The target is the ribonuclease P protein component from Candidatus Cloacimonadota.

Target sequence: MIRWITSHREYVEFSKCRRSVKSKHFKALLLPDAQAPAVGITISKKVANAVGRNLLKRRMKAWLRASAAFLPNQLKMNIIARTGAADLNWQQLSDELEGLVKCIKQQEL

Starting nanobody, numbered sequentially along its chain: QVQLVESGGGLVQPGRSLRLSCAASGYTVSRHLTAWYRQAPGKQRELVASILRSGDTGYADSVKGRFTISRDNGKNTVYLQMNSLKPEDTAVYYCNVGGGEYWGQGTQVTVSS

The two are predicted to dock like this:
Amino acid sequence: MIRWITSHREYVEFSKCRRSVKSKHFKALLLPDAQAPAVGITISKKVANAVGRNLLKRRMKAWLRASAAFLPNQLKMNIIARTGAADLNWQQLSDELEGLVKCIKQQEL
Amino acid sequence: QVQLVESGGGLVQPGRSLRLSCAASGYTVSRHLTAWYRQAPGKQRELVASILRSGDTGYADSVKGRFTISRDNGKNTVYLQMNSLKPEDTAVYYCNVGGGEYWGQGTQVTVSS
Repeated sequence: MIRWITSHREYVEFSKCRRSVKSKHFKALLLPDAQAPAVGITISKKVANAVGRNLLKRRMKAWLRASAAFLPNQLKMNIIARTGAADLNWQQLSDELEGLVKCIKQQEL
Repeated sequence: QVQLVESGGGLVQPGRSLRLSCAASGYTVSRHLTAWYRQAPGKQRELVASILRSGDTGYADSVKGRFTISRDNGKNTVYLQMNSLKPEDTAVYYCNVGGGEYWGQGTQVTVSS
């Protein structure tokens, strides 16, 4: 089960973060955490309008839920969308998120 | 159009096995994450098992060691082998592609004496 990061205060913790993993359309900031996977999603107005941001967020959450077993257990992450992320179709989004998560898992050690 | 058809459910005694199938059309199972979920009456739908595009598999703690997810790329089908079934495994089982909007109709699994 994923713990979703929802509080502004917890998102602010990532402002000091030095540890990240990038893909073409995403950057994941990583912080130590204990227990079940913890995930935040950040999509700025530069990436898409409100409708586009809500759609992208919904699709990312759905993929992350299905992939929960592959998420790190000792890290929490803030996945930040970059320019072009809202233009990905479902298949492109899924492929990129899998690559991102695999890279993150390699860094958990 | 993406279609997912689950099958293989039924009524079985505790300790027995079932194999569920998810036959897919309109997408290729080897290119995407596929997941099995289950929903018991009055409970939220929960993830049971996932298989990544890479072939890596993952499981919920409640089913580790008893359930195995696999796929047959030639048949475009994902399976859930369920061994050592318990009454707590009673639920409707669903497959889902990539965590997206495509769901099957579900197949009922009932584990009872």

All structures and binding outcomes described here are computed predictions rather than measurements.

The first variant carries L52I in CDR2 and V97G in CDR3, and it is a poorer predicted binder than the starting design, which remains the baseline. Ile52 rests against the target's Phe70 and Glu98, as the leucine does, while Gly97 gives up valine's slight contact with target Trp90. Isoleucine's different branching or glycine's flexibility could be responsible.

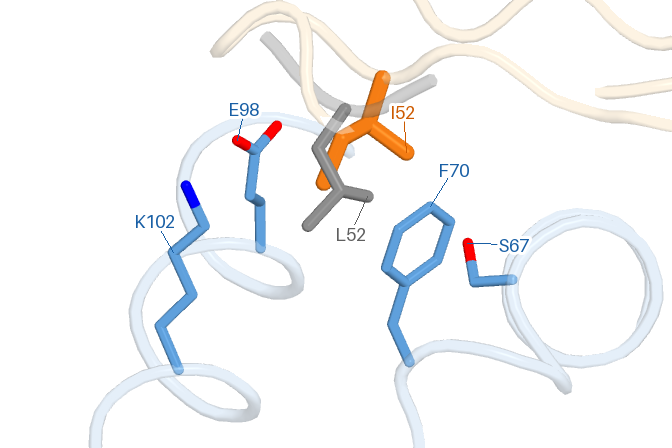
L52I, with the old side chain in gray, the new one in orange, and target Ser67, Phe70, Glu98 and Lys102 in blue. Dashes in these pictures mark polar contacts in a single prediction; some don't hold up in repeat predictions, and the text doesn't count them.

Combining R53K in CDR2 with E101R in CDR3 is predicted to improve binding, and both changes enter the baseline. Lys53 keeps arginine's salt bridge to target Asp95 and its backbone hydrogen bond to target Glu98, while binder position 101 has no stable contact before or after. Binder Arg31 gains a backbone hydrogen bond to target Gln91, and binder Leu47 leaves target Ala66. These contacts do not reveal which change helps.

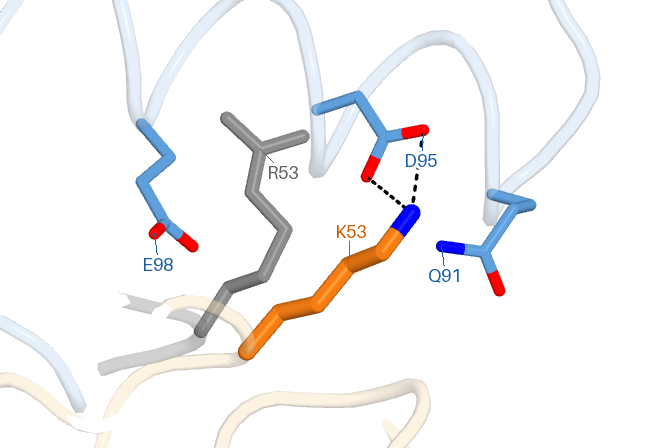
R53K beside target Gln91, Asp95 and Glu98.

L52I returns with G98W in CDR3, and the variant comes out far behind in the prediction. In this baseline Leu52 reaches the target's Lys102 as well as Phe70 and Glu98, but isoleucine misses Lys102. Trp98 lies against target Trp90, which glycine only grazes. That added contact is not enough, perhaps because the loop accommodates a large ring poorly.

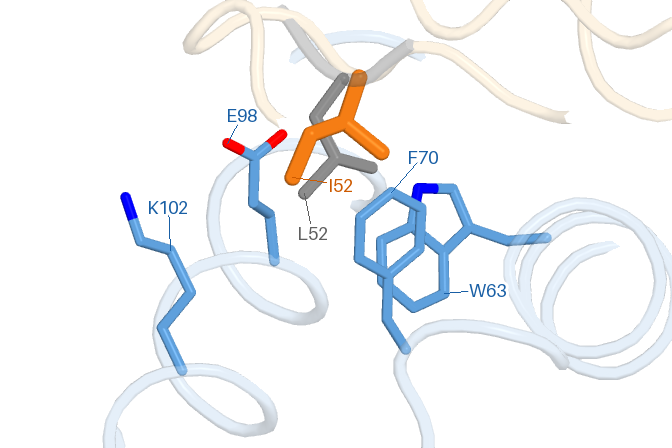
L52I among target Trp63, Phe70, Glu98 and Lys102.

With L52S and G98R, predicted affinity is much lower. Ser52 still touches target Phe70 and hydrogen-bonds to Glu98 but loses Lys102, while Arg98 leans on target Trp90. Binder Ser50 gains contact with Phe70, and binder Asp56 comes close to the similarly charged Glu98. Reduced hydrophobic surface and charge repulsion are plausible costs.

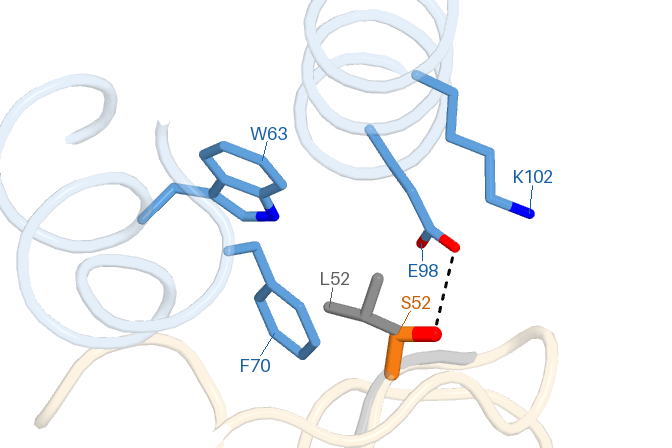
L52S with target Trp63, Phe70, Glu98 and Lys102.

R31Q in CDR1 and Y59R in CDR2 leave predicted binding about the same, and neither is kept. Gln31 retains the backbone hydrogen bond to target Gln91, a kind of bond that need not depend on the side chain. Arg59, like the tyrosine, only brushes target Ala69.

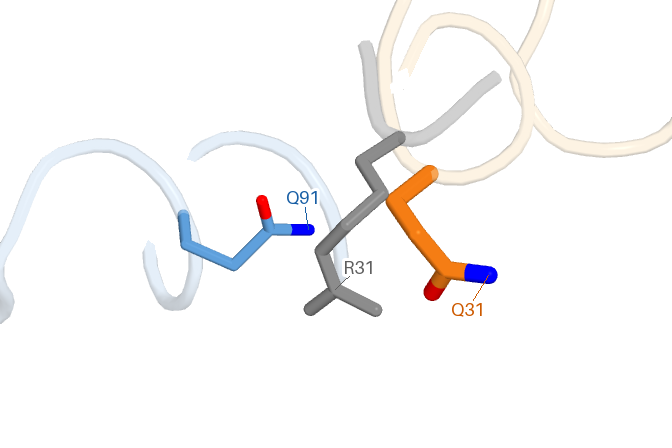
R31Q next to target Gln91.

Pairing Y27M in CDR1 with S54L in CDR2 is predicted to diminish binding. Met27 loses a faint contact with target Trp90. Leu54 keeps the backbone bond to target Glu98 and rests against it, but lacks serine's hydroxyl for hydrogen bonds to target Glu98 and Lys102, a likely penalty. The binder also loses the His32 bond to target Gln91 and the Leu33 contact with target Ser67, although its Ser50 and Asp56 settle against target Phe70.

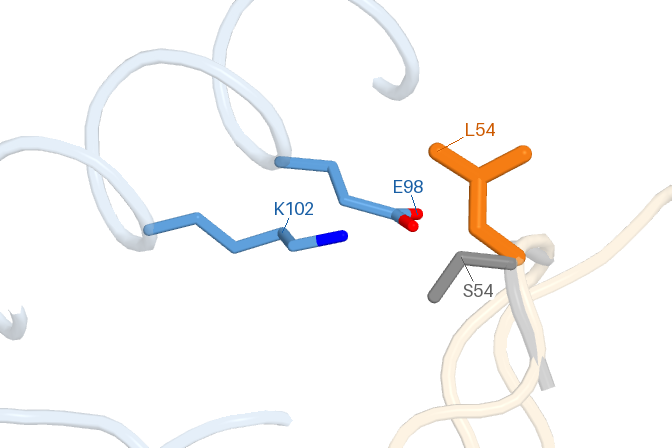
S54L beside target Glu98 and Lys102.

The neighbouring CDR1 changes R31N and H32G come out ahead in the prediction and are carried forward. Asn31 preserves the backbone bond to target Gln91, whereas Gly32 gives up histidine's hydrogen bond and packing with that residue. The contacts do not explain the gain, though glycine might let the loop adopt a more comfortable shape.

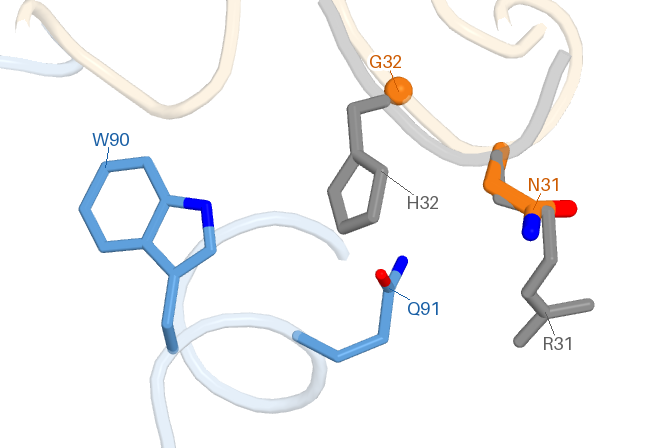
R31N and H32G near target Trp90 and Gln91.

A variant with L33Y in CDR1 and G58K in CDR2 is a far poorer predicted binder. In the baseline, Leu33 nestles against the target's Trp63, Ala66 and Ser67, and Gly58 skims its Ala69 and Phe70. The variant cannot be placed reliably on the target, so its contacts are unknown. Either larger side chain might crowd this helical surface.

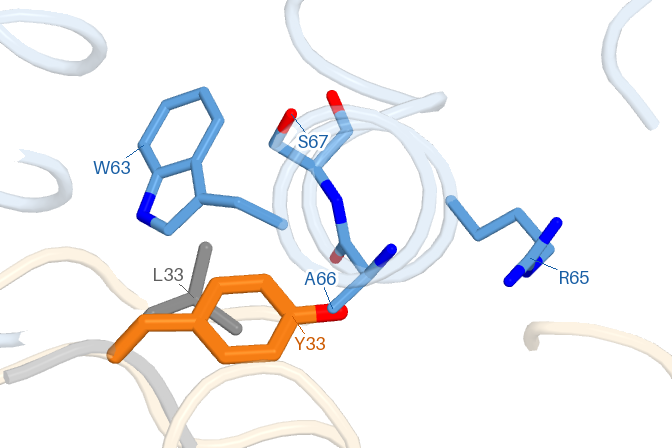
L33Y laid onto the baseline's pose, with target Trp63, Arg65, Ala66 and Ser67.

Predicted affinity is far lower with K53R and D56G in CDR2. Arg53 keeps the backbone bond to target Glu98 but loses the salt bridge to Asp95. Gly56 forfeits the bridge to target Lys102 and only grazes Phe70, and binder Arg101 now approaches the target's positive Arg59. Since Arg53 does pair with Asp95 in the starting design, removing Asp56 may be what unsettles the loop.

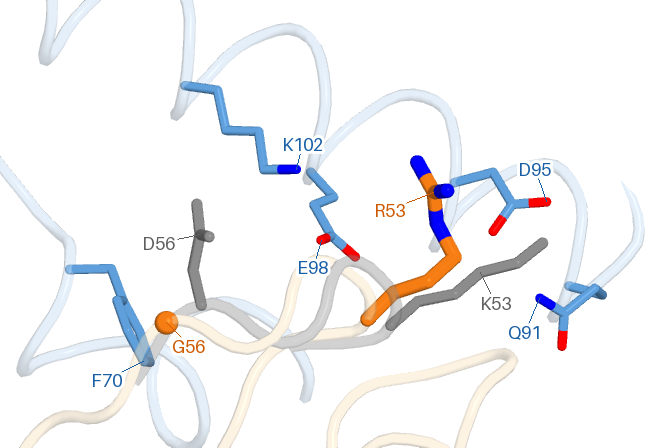
K53R and D56G with target Phe70, Gln91, Asp95, Glu98 and Lys102.

Together, L52Y and K53H are predicted to impair binding greatly. Tyr52 adds target Trp63 and Ser67 to its contacts but loses Lys102. His53, shorter than lysine and mostly uncharged, makes neither the salt bridge to target Asp95 nor the backbone bond to Glu98. Binder Asn31 also trades its bond to target Gln91 for simple packing. The polar losses probably outweigh the broader aromatic contact.

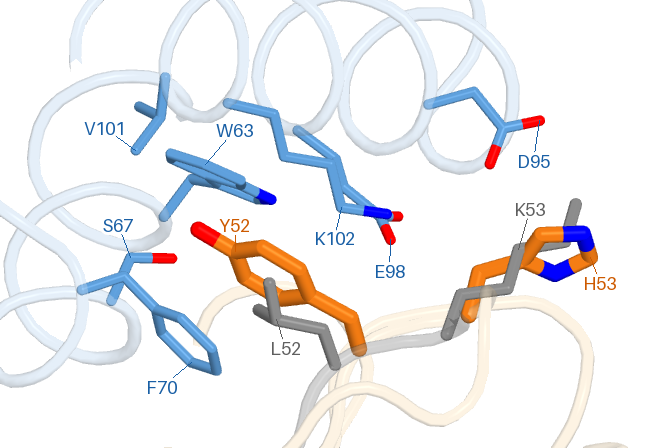
L52Y and K53H among target Trp63, Ser67, Phe70, Asp95, Glu98, Val101 and Lys102.

The CDR2 pair S50L and G58V falls far behind the baseline in the prediction. Ser50 hydrogen-bonds to the backbone of target Ala66, whereas leucine makes only glancing contacts in that area. Val58 sits more firmly on target Ala69 and Phe70 than glycine, but binder Leu33 loses target Trp63. The added bulk may keep the binder from seating closely.

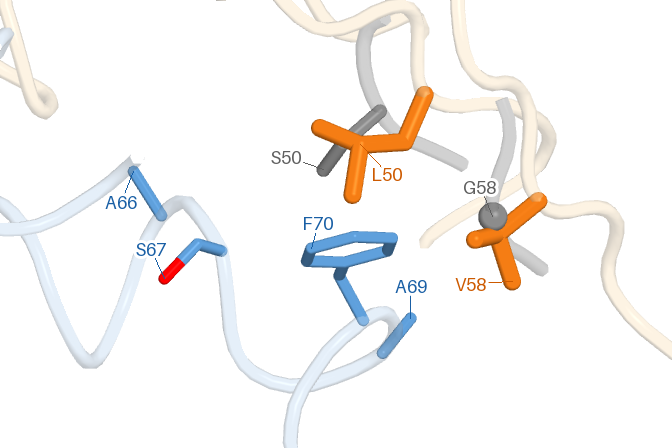
S50L and G58V with target Ala66, Ser67, Ala69 and Phe70.

T57V in CDR2 and G99Y in CDR3 give a much poorer predicted binder. Position 57 hardly touches target Phe70 either way. Where Gly99 only skims the target's Ala62 and Trp90, tyrosine presses against these, Trp63 and Ser94, and hydrogen-bonds to Ser94. Binder Leu33 again loses Trp63, suggesting that the new ring displaces an existing interaction.

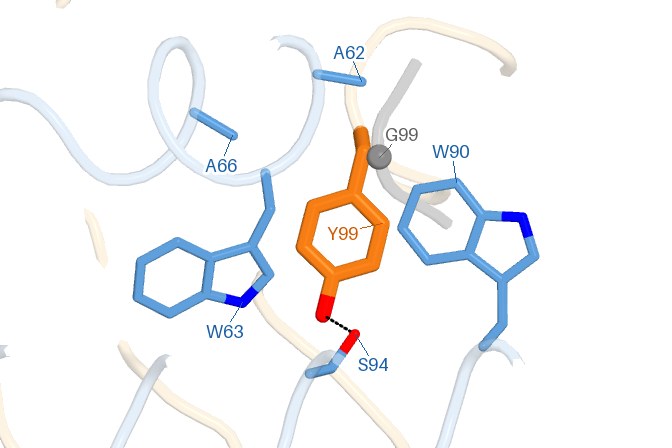
G99Y among target Ala62, Trp63, Ala66, Trp90 and Ser94.

When L52V accompanies T57V, predicted affinity is lower. Val52 holds on to target Phe70 and Glu98 but not Lys102, Val57 stays peripheral, and binder Asp56 gains contact with Phe70. The shorter valine may fill the space at position 52 less well than leucine.

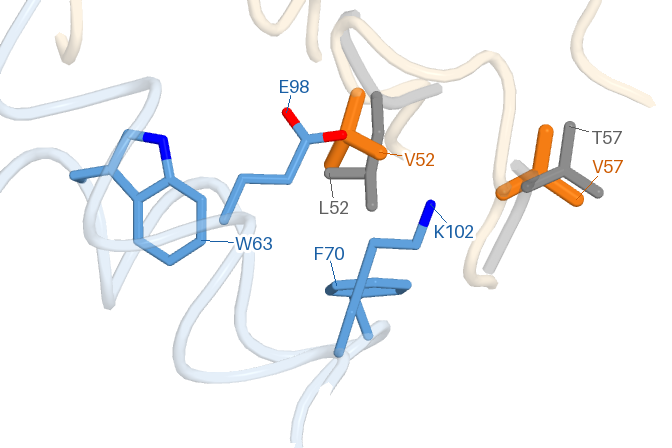
L52V and T57V with target Trp63, Phe70, Glu98 and Lys102.

Introducing K53E and Y59I is predicted to diminish binding sharply. Glu53 keeps the backbone bond to target Glu98, but replaces the salt bridge with a negative charge near both Asp95 and Glu98 of the target. Binder Asp56 also nears Glu98, and binder Asn31 loses its bond to target Gln91. Position 59 still only brushes target Ala69, so charge repulsion is the likelier cause.

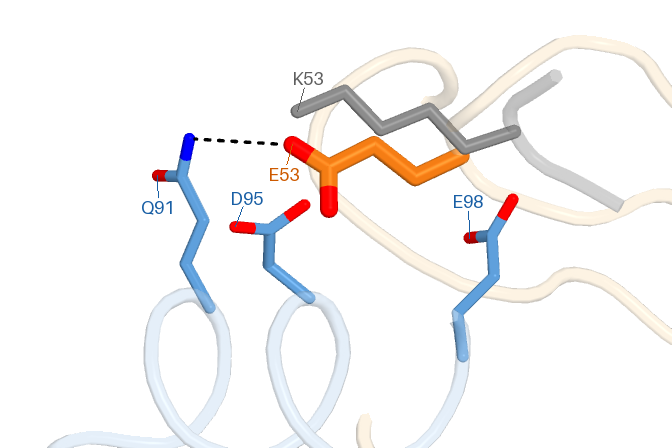
K53E beside target Gln91, Asp95 and Glu98.

The variant bearing G58F and G99V comes out far behind in the prediction. The baseline glycines lie lightly against the target, Gly58 by Ala69 and Phe70, and Gly99 by Ala62 and Trp90. No dependable binding arrangement emerges for the variant, possibly because these sites leave little room for side chains.

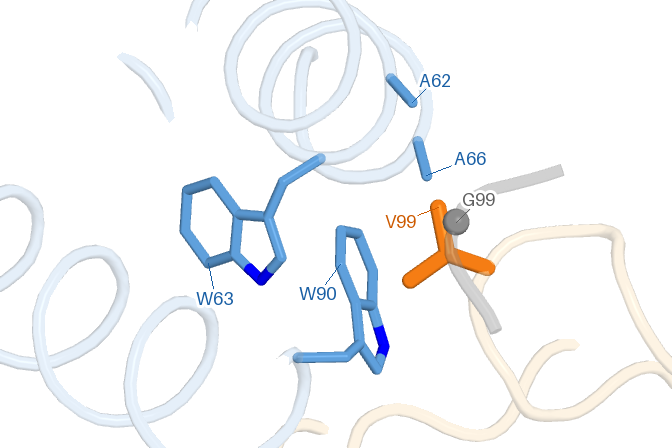
G99V with target Ala62, Trp63, Ala66 and Trp90.

L33E with Y59R is predicted to impair binding severely, and the modelled complex is too uncertain to assign contacts. Y59R appeared earlier in a neutral variant, which casts suspicion on L33E. Placing a charge where leucine meets target Trp63 and Ala66 would probably be costly.

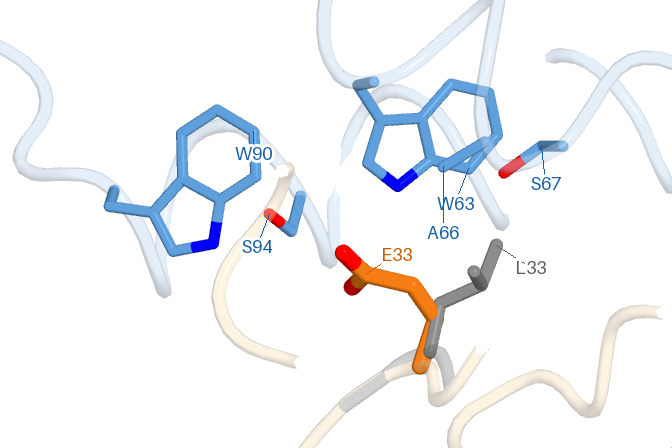
L33E near target Trp63, Ala66, Ser67, Trp90 and Ser94.

For L33R with Y59W, predicted affinity is much lower, again without a trustworthy placement. Tyr59 is marginal to the baseline interface, while Leu33 covers a largely nonpolar target patch. That patch seems to suit neither charge, although the bulky Trp59 could contribute.

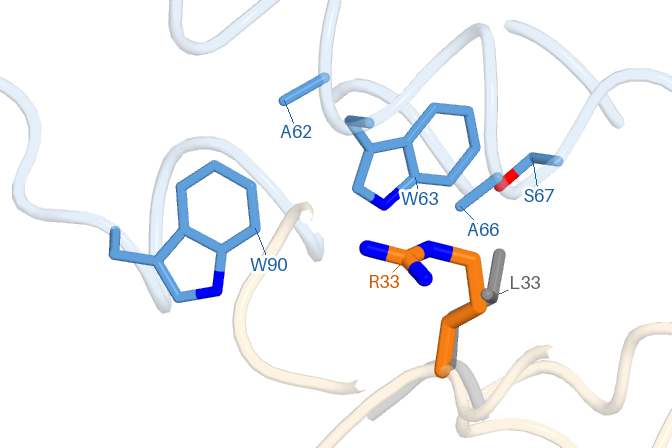
L33R near target Ala62, Trp63, Ala66, Ser67 and Trp90.

N31S and L33P together are predicted to boost binding, and both join the baseline. Pro33 retains leucine's contacts with target Trp63, Ala66 and Ser67 as the binder shifts position. In place of asparagine's bond to target Gln91, Ser31 makes backbone hydrogen bonds to target Trp90 and Ser94, with further hydrogen bonding to Trp90. Binder Ala35 now meets Ala66, and framework Tyr37 lies against target Arg65 and bonds to its backbone. Compact, rigid proline may permit this seating, but its effect cannot be separated from serine's.

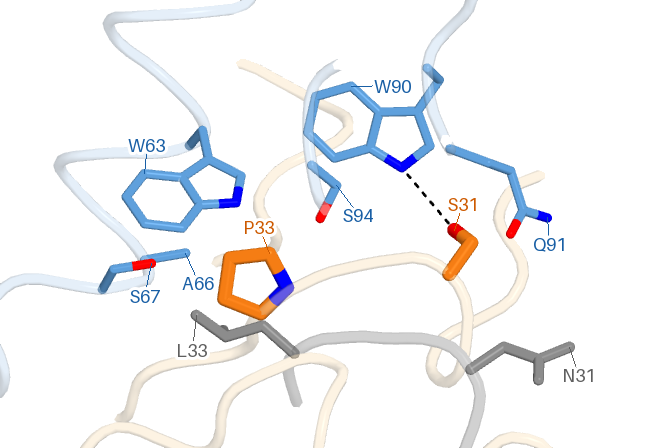
L33P and N31S with target Trp63, Ala66, Ser67, Trp90, Gln91 and Ser94.

S50E combined with K53L makes a far poorer predicted binder, with no reliable bound arrangement. In the baseline, Ser50 now hydrogen-bonds to the backbone of target Ala66, Ala68 and Ala69, and Lys53 pairs with target Asp95. Glutamate is probably too large for serine's niche, and leucine cannot form a salt bridge.

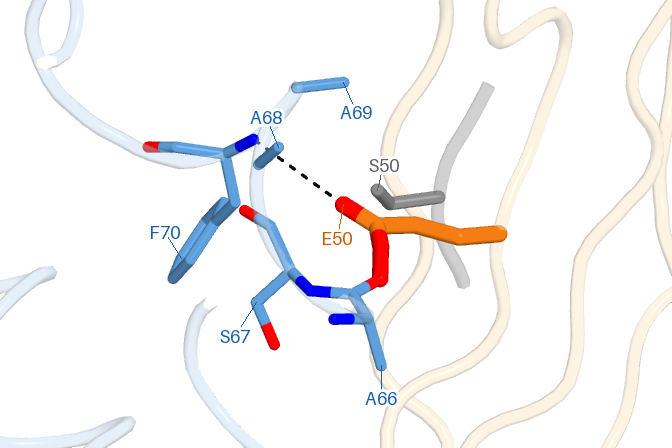
S50E beside target Ala66, Ser67, Ala68, Ala69 and Phe70.

The best design overall therefore carries R31S (by way of asparagine), H32G, L33P, R53K and E101R. It is a far better predicted binder than the start, and its interface is modelled with confidence.

Final sequence: QVQLVESGGGLVQPGRSLRLSCAASGYTVSSGPTAWYRQAPGKQRELVASILKSGDTGYADSVKGRFTISRDNGKNTVYLQMNSLKPEDTAVYYCNVGGGRYWGQGTQVTVSS

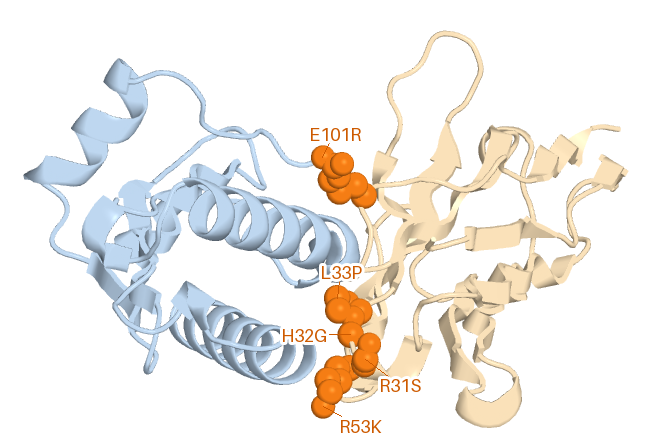
The whole final complex, with the target in pale blue, the binder in pale orange and the side chains that differ from the start as orange spheres.

The predictions favor a binder that fits closely against two helical stretches of this target, although paired changes make each single-position preference an inference. Along the target's Trp63 to Phe70, they favor compact, nonpolar proline at binder position 33, a small serine at 50 that can bond to the target backbone, and leucine at 52 against Phe70. Every variant replacing that leucine comes out behind. The binder's framework extends this surface, with Tyr37 and Trp103 on target Arg65 and Leu47 on target Ala68 and Ala69.

Along the target's Trp90 to Lys102, the predictions favor matched polar groups. Binder Ser31 bonds to target Trp90 and Ser94, with binder Tyr27 resting on Trp90. A positive side chain at binder position 53, lysine in the best design, pairs with target Asp95. Binder Ser54 bonds to target Glu98 and Lys102, and binder Asp56 forms a salt bridge with that same lysine.

The predictions argue against charged or large aromatic residues at binder position 33, larger residues at 50, and neutral or acidic ones at 53. They also favor keeping the glycines at binder positions 58, 98 and 99: variants that fill those spaces have much lower predicted affinity, even when the new side chain touches more of the target.